# Fitting a minibinder to the strands and loops of UreE

This site on the gammaproteobacterial urease accessory protein UreE posed a problem of mixed chemistry. Aromatic and aliphatic side chains lay among carboxylates, hydroxyls and backbone groups, so a binder had to cover greasy surface without stranding polar atoms. All structures and binding effects described here were computed, not observed.

Target sequence: MKEFIHKIPVSNAIDATITLTLEQRVKSRLKAQLDNGEDVGIFMQRGGVLEHGDLIETEDNFVVKVVAATELLSSIYTTDPLLLARTCYHLGNRHVELQITQNSIHYRHDHVLDEMVQSFGLDVISEQLPFCPEKGAYTSHSGHHEH

Starting 78-residue binder, the first lead: QNFRFSGAAERIAQAFYRIIHRARQTGRASPEAIEALLEAFIRQMDQNGGSEEDARIFAEYLRSEGFDEDADILERLI

This is the structural model for those sequences.
Amino acid sequence: MKEFIHKIPVSNAIDATITLTLEQRVKSRLKAQLDNGEDVGIFMQRGGVLEHGDLIETEDNFVVKVVAATELLSSIYTTDPLLLARTCYHLGNRHVELQITQNSIHYRHDHVLDEMVQSFGLDVISEQLPFCPEKGAYTSHSGHHEH
Amino acid sequence: QNFRFSGAAERIAQAFYRIIHRARQTGRASPEAIEALLEAFIRQMDQNGGSEEDARIFAEYLRSEGFDEDADILERLI
Repeated sequence: MKEFIHKIPVSNAIDATITLTLEQRVKSRLKAQLDNGEDVGIFMQRGGVLEHGDLIETEDNFVVKVVAATELLSSIYTTDPLLLARTCYHLGNRHVELQITQNSIHYRHDHVLDEMVQSFGLDVISEQLPFCPEKGAYTSHSGHHEH
Repeated sequence: QNFRFSGAAERIAQAFYRIIHRARQTGRASPEAIEALLEAFIRQMDQNGGSEEDARIFAEYLRSEGFDEDADILERLI
């Protein structure tokens, strides 16, 4: 079984792809399947996150590109920076993982959150997108081993 | 208005029309921001069984409402 231990910055060739949800990409140890069906092991440093487009390599130079799987998201689109900021604030108060761009907010589909956002006068749109939320407390050392 | 959408395409077009209209009412949306919104519109149409024809109908609707520049952007993205 192929084992991947580290990322590489560049490669002239990509031998395969692996499609992973966010829940999979945040694991330090993962048994998964390449998009071609081959079972593999991924062994990353604790706290490491595989991002969309990352390259990982075996010892014998087999290169795999990580593809963020699409997930059902609720999306908000606005060019009003204050409305975007206020919406992020209210969702953040509920500890919602958010993907934030200059003109959009995305979270895992949840009808209760959708209703709250709609009460702000925003349209909420369900869509399948790769989920790449803002890094936050889960990427910090708040869960440090010393406690 | 003689523009017609399929069922899901209609809901998407209505939502994105409100988003574009609101962005233009502020007068400050950059061409890049409008393009990002219209890229999202196309993605939404693709995911909900909308056709390229539905996207062209939306561009015609934008133009009929006076959003000629936005219609031009959408037509380039199709």

Every replacement was made in the binder, starting from the current lead.

## Ala23→Leu

Ala23, in helix 1, rested against the target's loop residue Thr79. With leucine there, predicted affinity fell sharply. No reliable complex emerged, suggesting that the spot had room for a methyl group but little more.

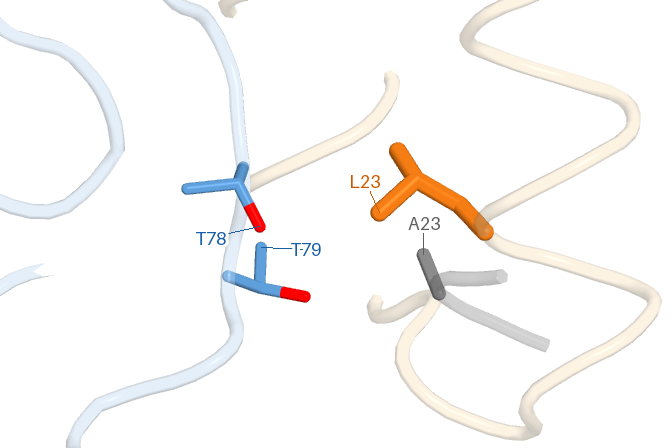
Ala23→Leu beside target Thr78 and Thr79, with the old side chain gray, the new one orange and target residues blue. Each close-up shows one of several predicted models, with close polar atoms joined by dashes; a bond that most other predictions lack is treated as absent in the text.

## Leu37→His

Leu37, in helix 2, packed against target Tyr77 and Thr79. Predicted affinity fell. Histidine kept those partners and reached target Thr78 and Asn103, but its polar ring probably suited the tyrosine surface less well than leucine had.

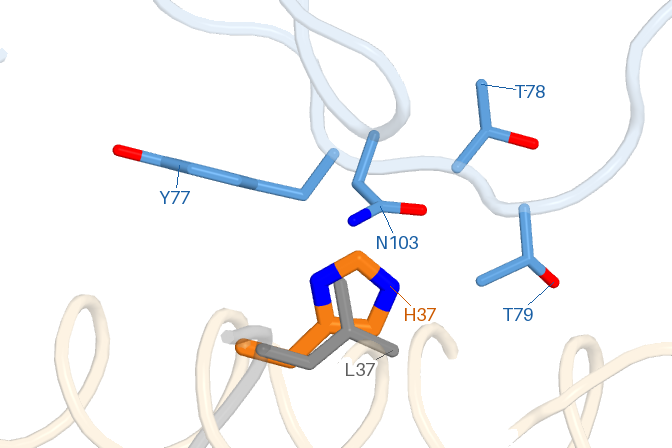
Leu37→His with target Tyr77, Thr78, Thr79 and Asn103.

## Phe16→Met, Ala23→Asn and Gln44→Glu

Phe16 covered target Tyr77 and Ile125, Ala23 met Thr79, and Gln44 lay against Ile125 and hydrogen-bonded to Glu127. Predicted affinity dropped steeply, and the binding mode became uncertain. Crowding at position 23 or repulsion between Glu44 and target Glu127 could have contributed.

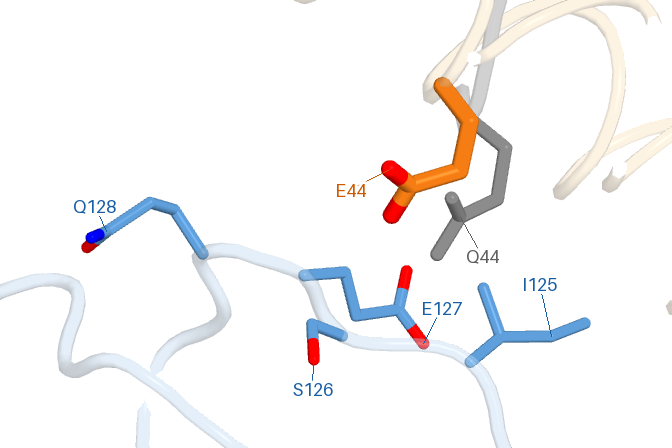
Gln44→Glu overlaid on the earlier pose, near target Ile125 and Glu127.

## Leu37→Ile, Glu39→Arg and Ala40→Gln

Leu37 and Ala40 both touched target Tyr77, while Glu39 had no regular partner. A large fall in predicted affinity followed. Gln40 hydrogen-bonded to Tyr77, but Ile37 only grazed target Thr79 and Arg39 remained unengaged. Binder Arg43 lost its hydrogen bond to Tyr77, and Gln47 its packing against target Gln128. These losses apparently outweighed the new bond and Arg18's added packing against target Asp123.

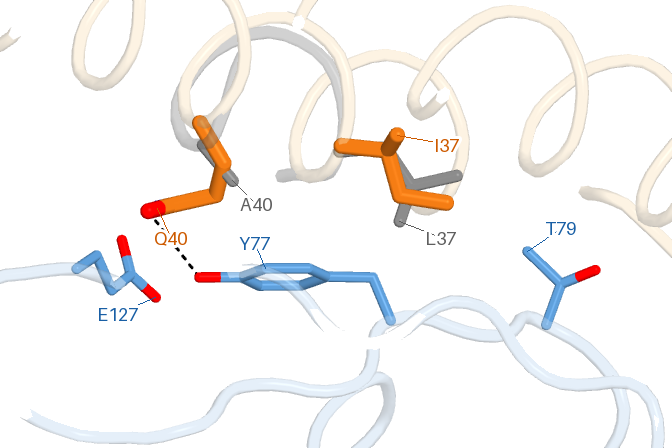
Leu37→Ile and Ala40→Gln with target Tyr77, Thr79 and Glu127.

## Ile19→Arg, Ala40→Leu and Arg43→Leu

All three original residues contacted target Tyr77, and Arg43 also formed a salt bridge with Glu127 and leaned on Leu129. Predicted affinity fell heavily, with no dependable pose. Charge, bulk and hydrogen bonding around the tyrosine had changed together, obscuring the cause.

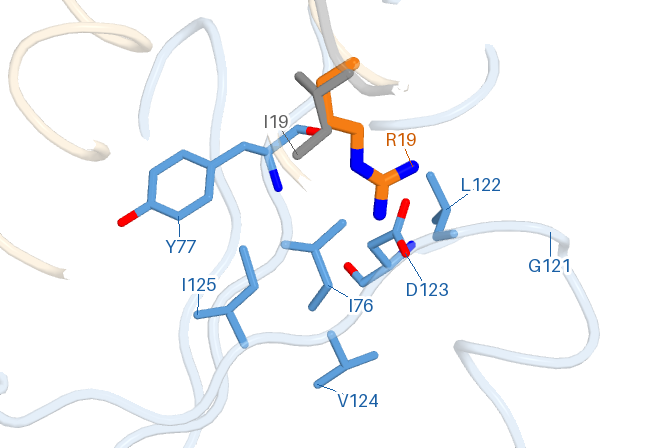
Ile19→Arg overlaid on the earlier pose, near target Tyr77, Asp123 and Ile125.

## Ile19→Lys, Gln44→Glu and Gln47→Met

Ile19 touched target Tyr77, Gln44 met Ile125 and Glu127, and Gln47 hydrogen-bonded to the backbone of Gln128. The design suffered a steep fall in predicted affinity and could not be placed reliably. Lysine may have brought charge into a nonpolar contact, and methionine could not supply glutamine's hydrogen bond.

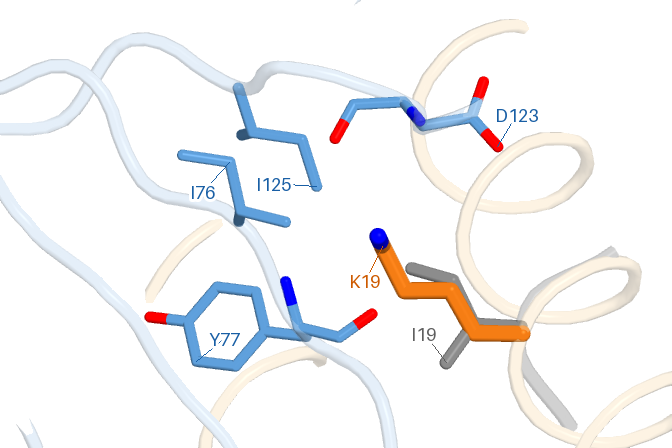
Ile19→Lys overlaid on the earlier pose, near target Tyr77, Asp123 and Ile125.

## Ala36→Glu

Ala36, in helix 2, only brushed the target's loop residue Asn103. Predicted affinity rose, and this design became the current lead. Glutamate hydrogen-bonded to Asn103, its length presumably bridging a gap to the amide.

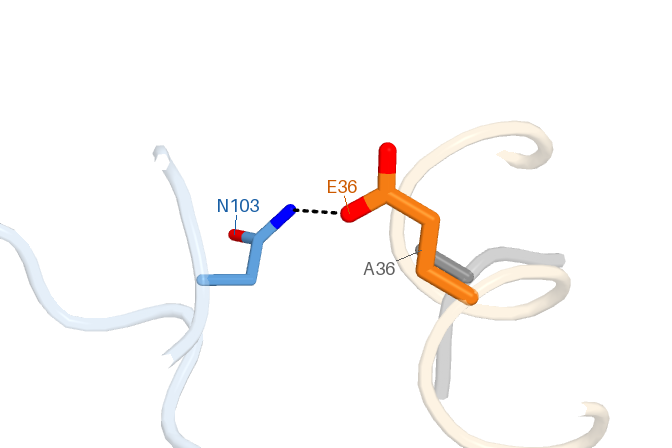
Ala36→Glu with target Asn103.

## Arg18→Leu, Glu36→Met and Gln47→Tyr

Arg18 formed a salt bridge with target Asp123, Glu36 bonded to Asn103, and Gln47 to the Gln128 backbone. Predicted affinity fell a long way. No convincing complex remained, plausibly because these polar anchors had all given way to greasier side chains.

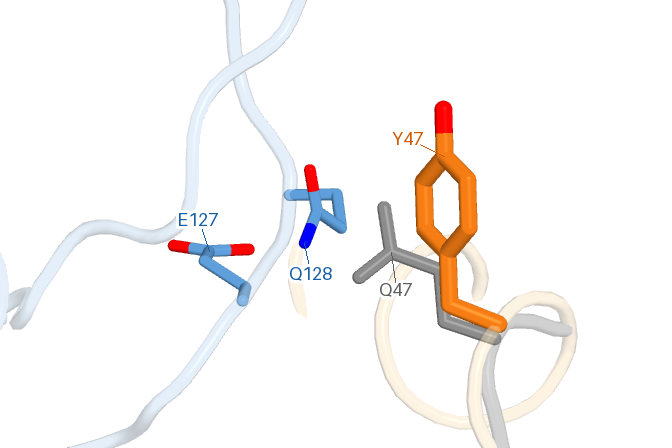
Gln47→Tyr overlaid on the earlier pose, near target Glu127 and Gln128.

## Arg22→Trp

Arg22, in helix 1, hydrogen-bonded to the backbone of target Gly121. This replacement brought a sharp fall in predicted affinity and left the pose unresolved. A rigid indole probably could not reach into the loop as flexible arginine had.

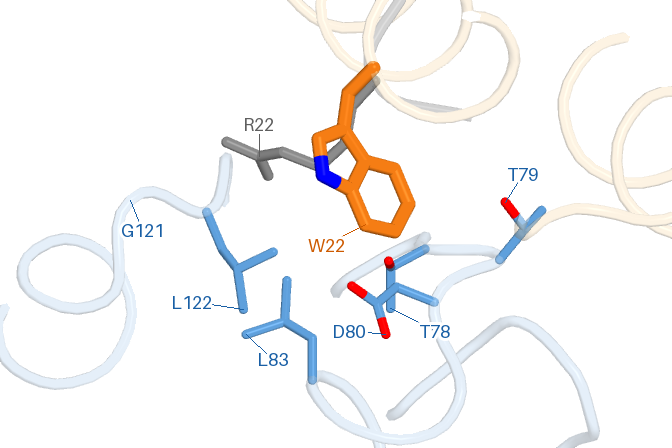
Arg22→Trp overlaid on the earlier pose, near target Asp80, Gly121 and Leu122.

## Thr26→Ser

Thr26, in helix 1, skimmed target Thr79 and Asp80. Predicted affinity held about level, so the current lead stayed. Serine still grazed Thr79, while binder Ala29 lost its contact there. Threonine's methyl group seemed to matter little.

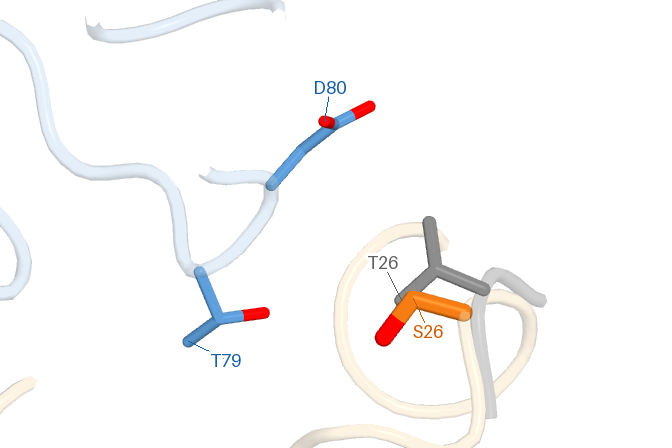
Thr26→Ser with target Thr79 and Asp80.

## Gln44→Met

In the current lead, Gln44 touched target Ile125 and hydrogen-bonded to the Ser126 backbone. Predicted affinity was essentially unchanged, and the replacement was not kept. Methionine lay against target Tyr77, Ile125 and Glu127, so broader packing may have offset the lost bond.

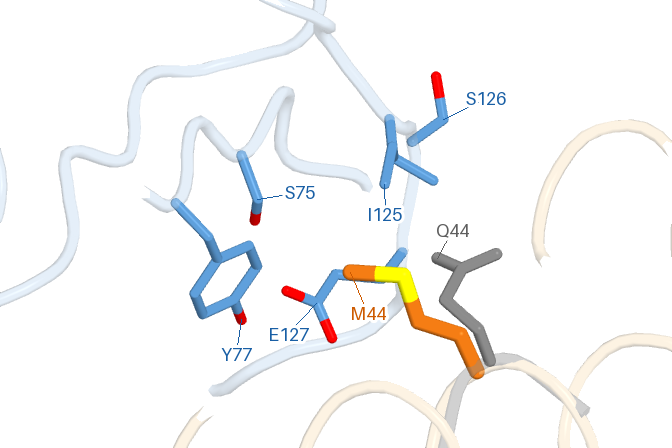
Gln44→Met with target Tyr77, Ile125, Ser126 and Glu127.

## Phe16→Ile, Ala33→Lys and Gln47→Asn

Phe16 covered target Tyr77 and Ile125, Ala33 lightly touched Thr79 and Asn103, and Gln47 held the Gln128 backbone. Predicted affinity plunged, and no trustworthy pose was found. Loss of the aromatic ring, lysine's bulk and asparagine's shorter reach were all possible causes.

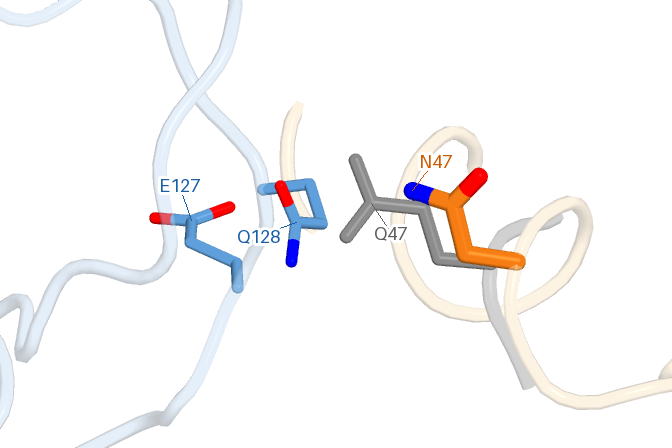
Gln47→Asn overlaid on the earlier pose, near target Glu127 and Gln128.

## Phe16→Val, Leu37→Phe and Arg43→Tyr

The original residues all met target Tyr77, with Phe16 also reaching Ile125 and Arg43 pairing with Glu127. The fall in predicted affinity was large, and the complex was poorly defined. Rearranging the tyrosine's cover while removing a salt bridge was probably too disruptive.

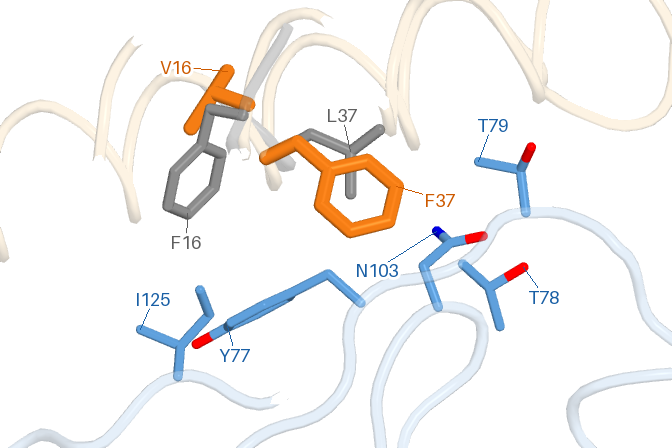
Leu37→Phe and Phe16→Val overlaid on the earlier pose, near target Tyr77, Thr79 and Ile125.

## Ala15→His, Leu37→Ile and Arg43→Glu

Ala15 sat against target Asp123, Leu37 against Tyr77, and Arg43 paired with Glu127. Predicted affinity dropped far below the current lead's, with no secure pose. Turning a salt bridge into facing negative charges was a likely contributor, though it was not tested alone.

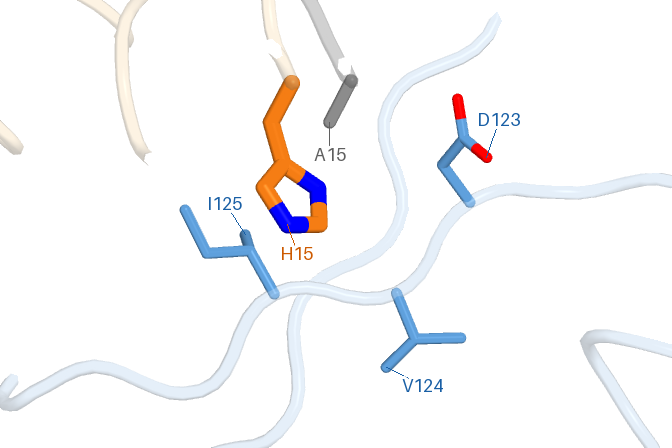
Ala15→His with target Asp123, Val124 and Ile125.

## Phe16→Tyr, Ala23→Asn and Gln44→Leu

Phe16 and Gln44 shared target Ile125 and also met Tyr77 and Ser126, respectively, while Ala23 touched Thr79. Predicted affinity fell steeply, and the binder found no clear placement. The result fitted the idea of limited room at position 23, although the other replacements could also have been responsible.

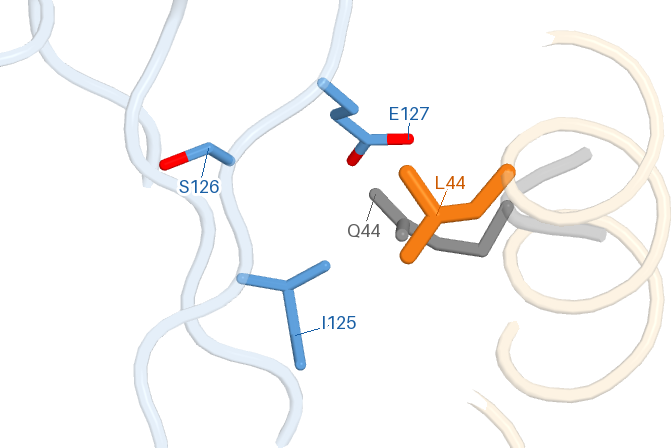
Gln44→Leu with target Ile125, Ser126 and Glu127.

## Thr26→Ser, Arg28→His and Ile42→Leu

Thr26 skimmed target Thr79 and Asp80, while loop residue Arg28 and helix 2 residue Ile42 had no lasting target contact. A rise in predicted affinity made this the current lead.

His28 packed against target Thr79, Asp80 and Pro81 and made a backbone hydrogen bond with Thr79. Binder Leu37 regained contact with that threonine as Ala29 lost it. Ser26 had been neutral alone and Leu42 stayed off the interface, so histidine was the likeliest contributor, though it was not isolated.

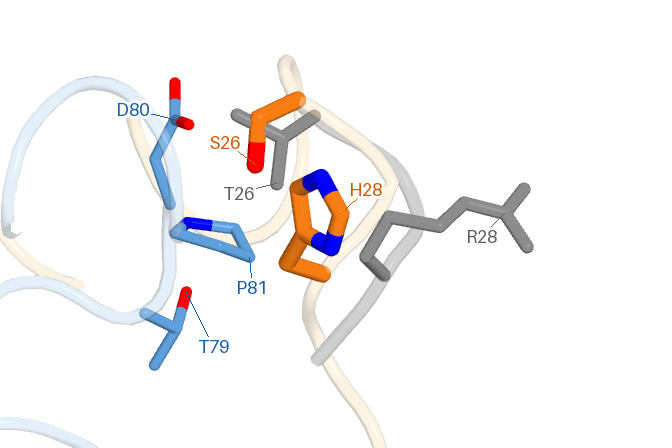
Arg28→His and Thr26→Ser with target Thr79, Asp80 and Pro81.

## Arg43→Leu

Arg43 hydrogen-bonded to target Tyr77, paired with Glu127 and packed against Leu129. On replacing it, predicted affinity fell. Leucine retained only a glancing contact with Leu129, suggesting that arginine's reach and charged tip mattered more than added hydrophobicity.

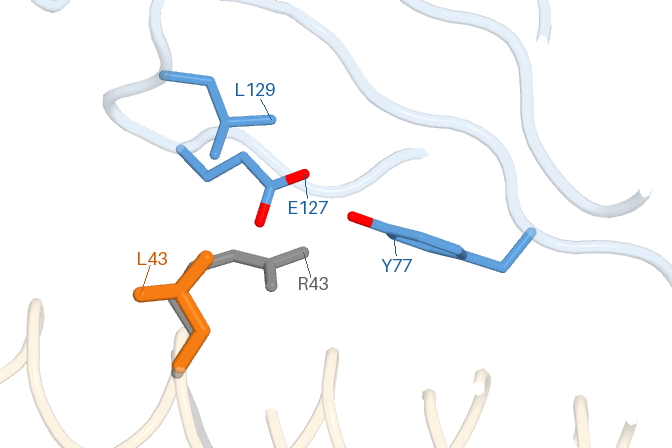
Arg43→Leu with target Tyr77, Glu127 and Leu129.

## Ala15→Val, Phe16→Trp and Gln44→His

Ala15 touched target Asp123, Phe16 covered Tyr77 and Ile125, and Gln44 met Ile125 and the Ser126 backbone. Predicted affinity rose, and all three replacements were kept.

The new side chains retained those packing partners, although His44 lacked the backbone bond and His28 left target Asp80. Binder Arg22 gained a salt bridge with target Asp123, and Ser26 a hydrogen bond to Thr79. Fuller packing may have settled helix 1, but no single replacement could be credited.

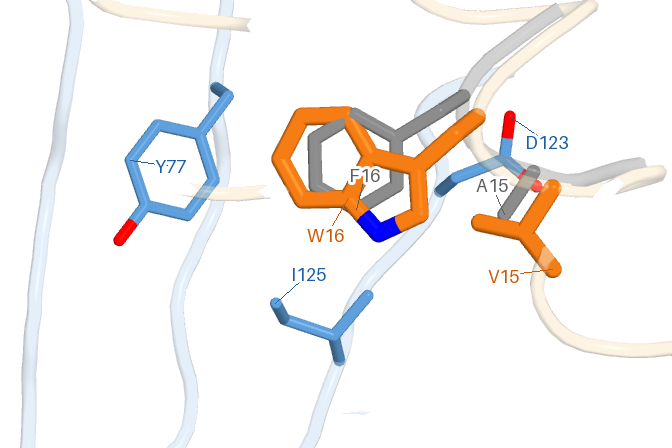
Phe16→Trp and Ala15→Val with target Tyr77, Asp123 and Ile125.

## The final binder and the target's preferences

That last design was the best overall, with a confidently modelled interface and predicted affinity far above the start. It carried Ala15→Val, Phe16→Trp, Thr26→Ser, Arg28→His, Ala36→Glu, Ile42→Leu and Gln44→His.

Final sequence: QNFRFSGAAERIAQVWYRIIHRARQSGHASPEAIEELLEAFLRHMDQNGGSEEDARIFAEYLRSEGFDEDADILERLI

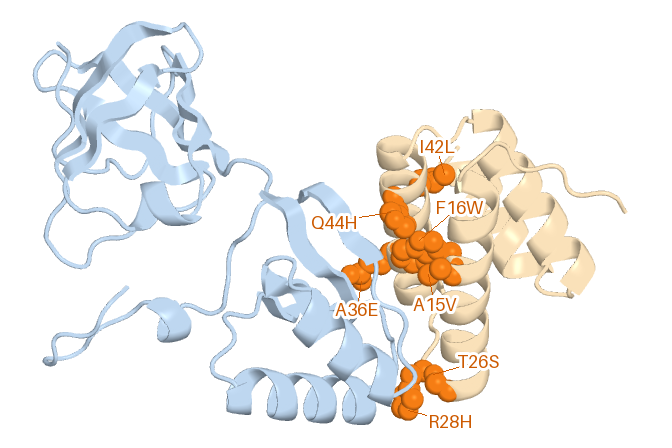
The final complex, with the target pale blue, the binder pale orange and side chains that differ from the start as orange spheres.

The predictions favored nonpolar cover for target Tyr77 and Ile125, supplied by the binder's aromatic Trp16, aliphatic Ile19 and small Ala40. Leucine fared better than histidine at binder position 37, while position 44 accepted glutamine, methionine or, alongside other replacements, histidine. Near target Thr79, the favored binder residues were Ala23, serine or threonine at 26, and His28.

Around this core, the predictions favored long polar side chains: binder Arg18 and Arg22 facing target Asp123, Arg43 facing Glu127, Glu36 reaching Asn103, and Gln47 meeting the Gln128 backbone. They argued most directly against bulk at binder position 23 and against trading Arg22 for tryptophan or Arg43 for leucine. Charge at position 19 and acids at 43 or 44 also looked worth avoiding, though that evidence came only from combined replacements.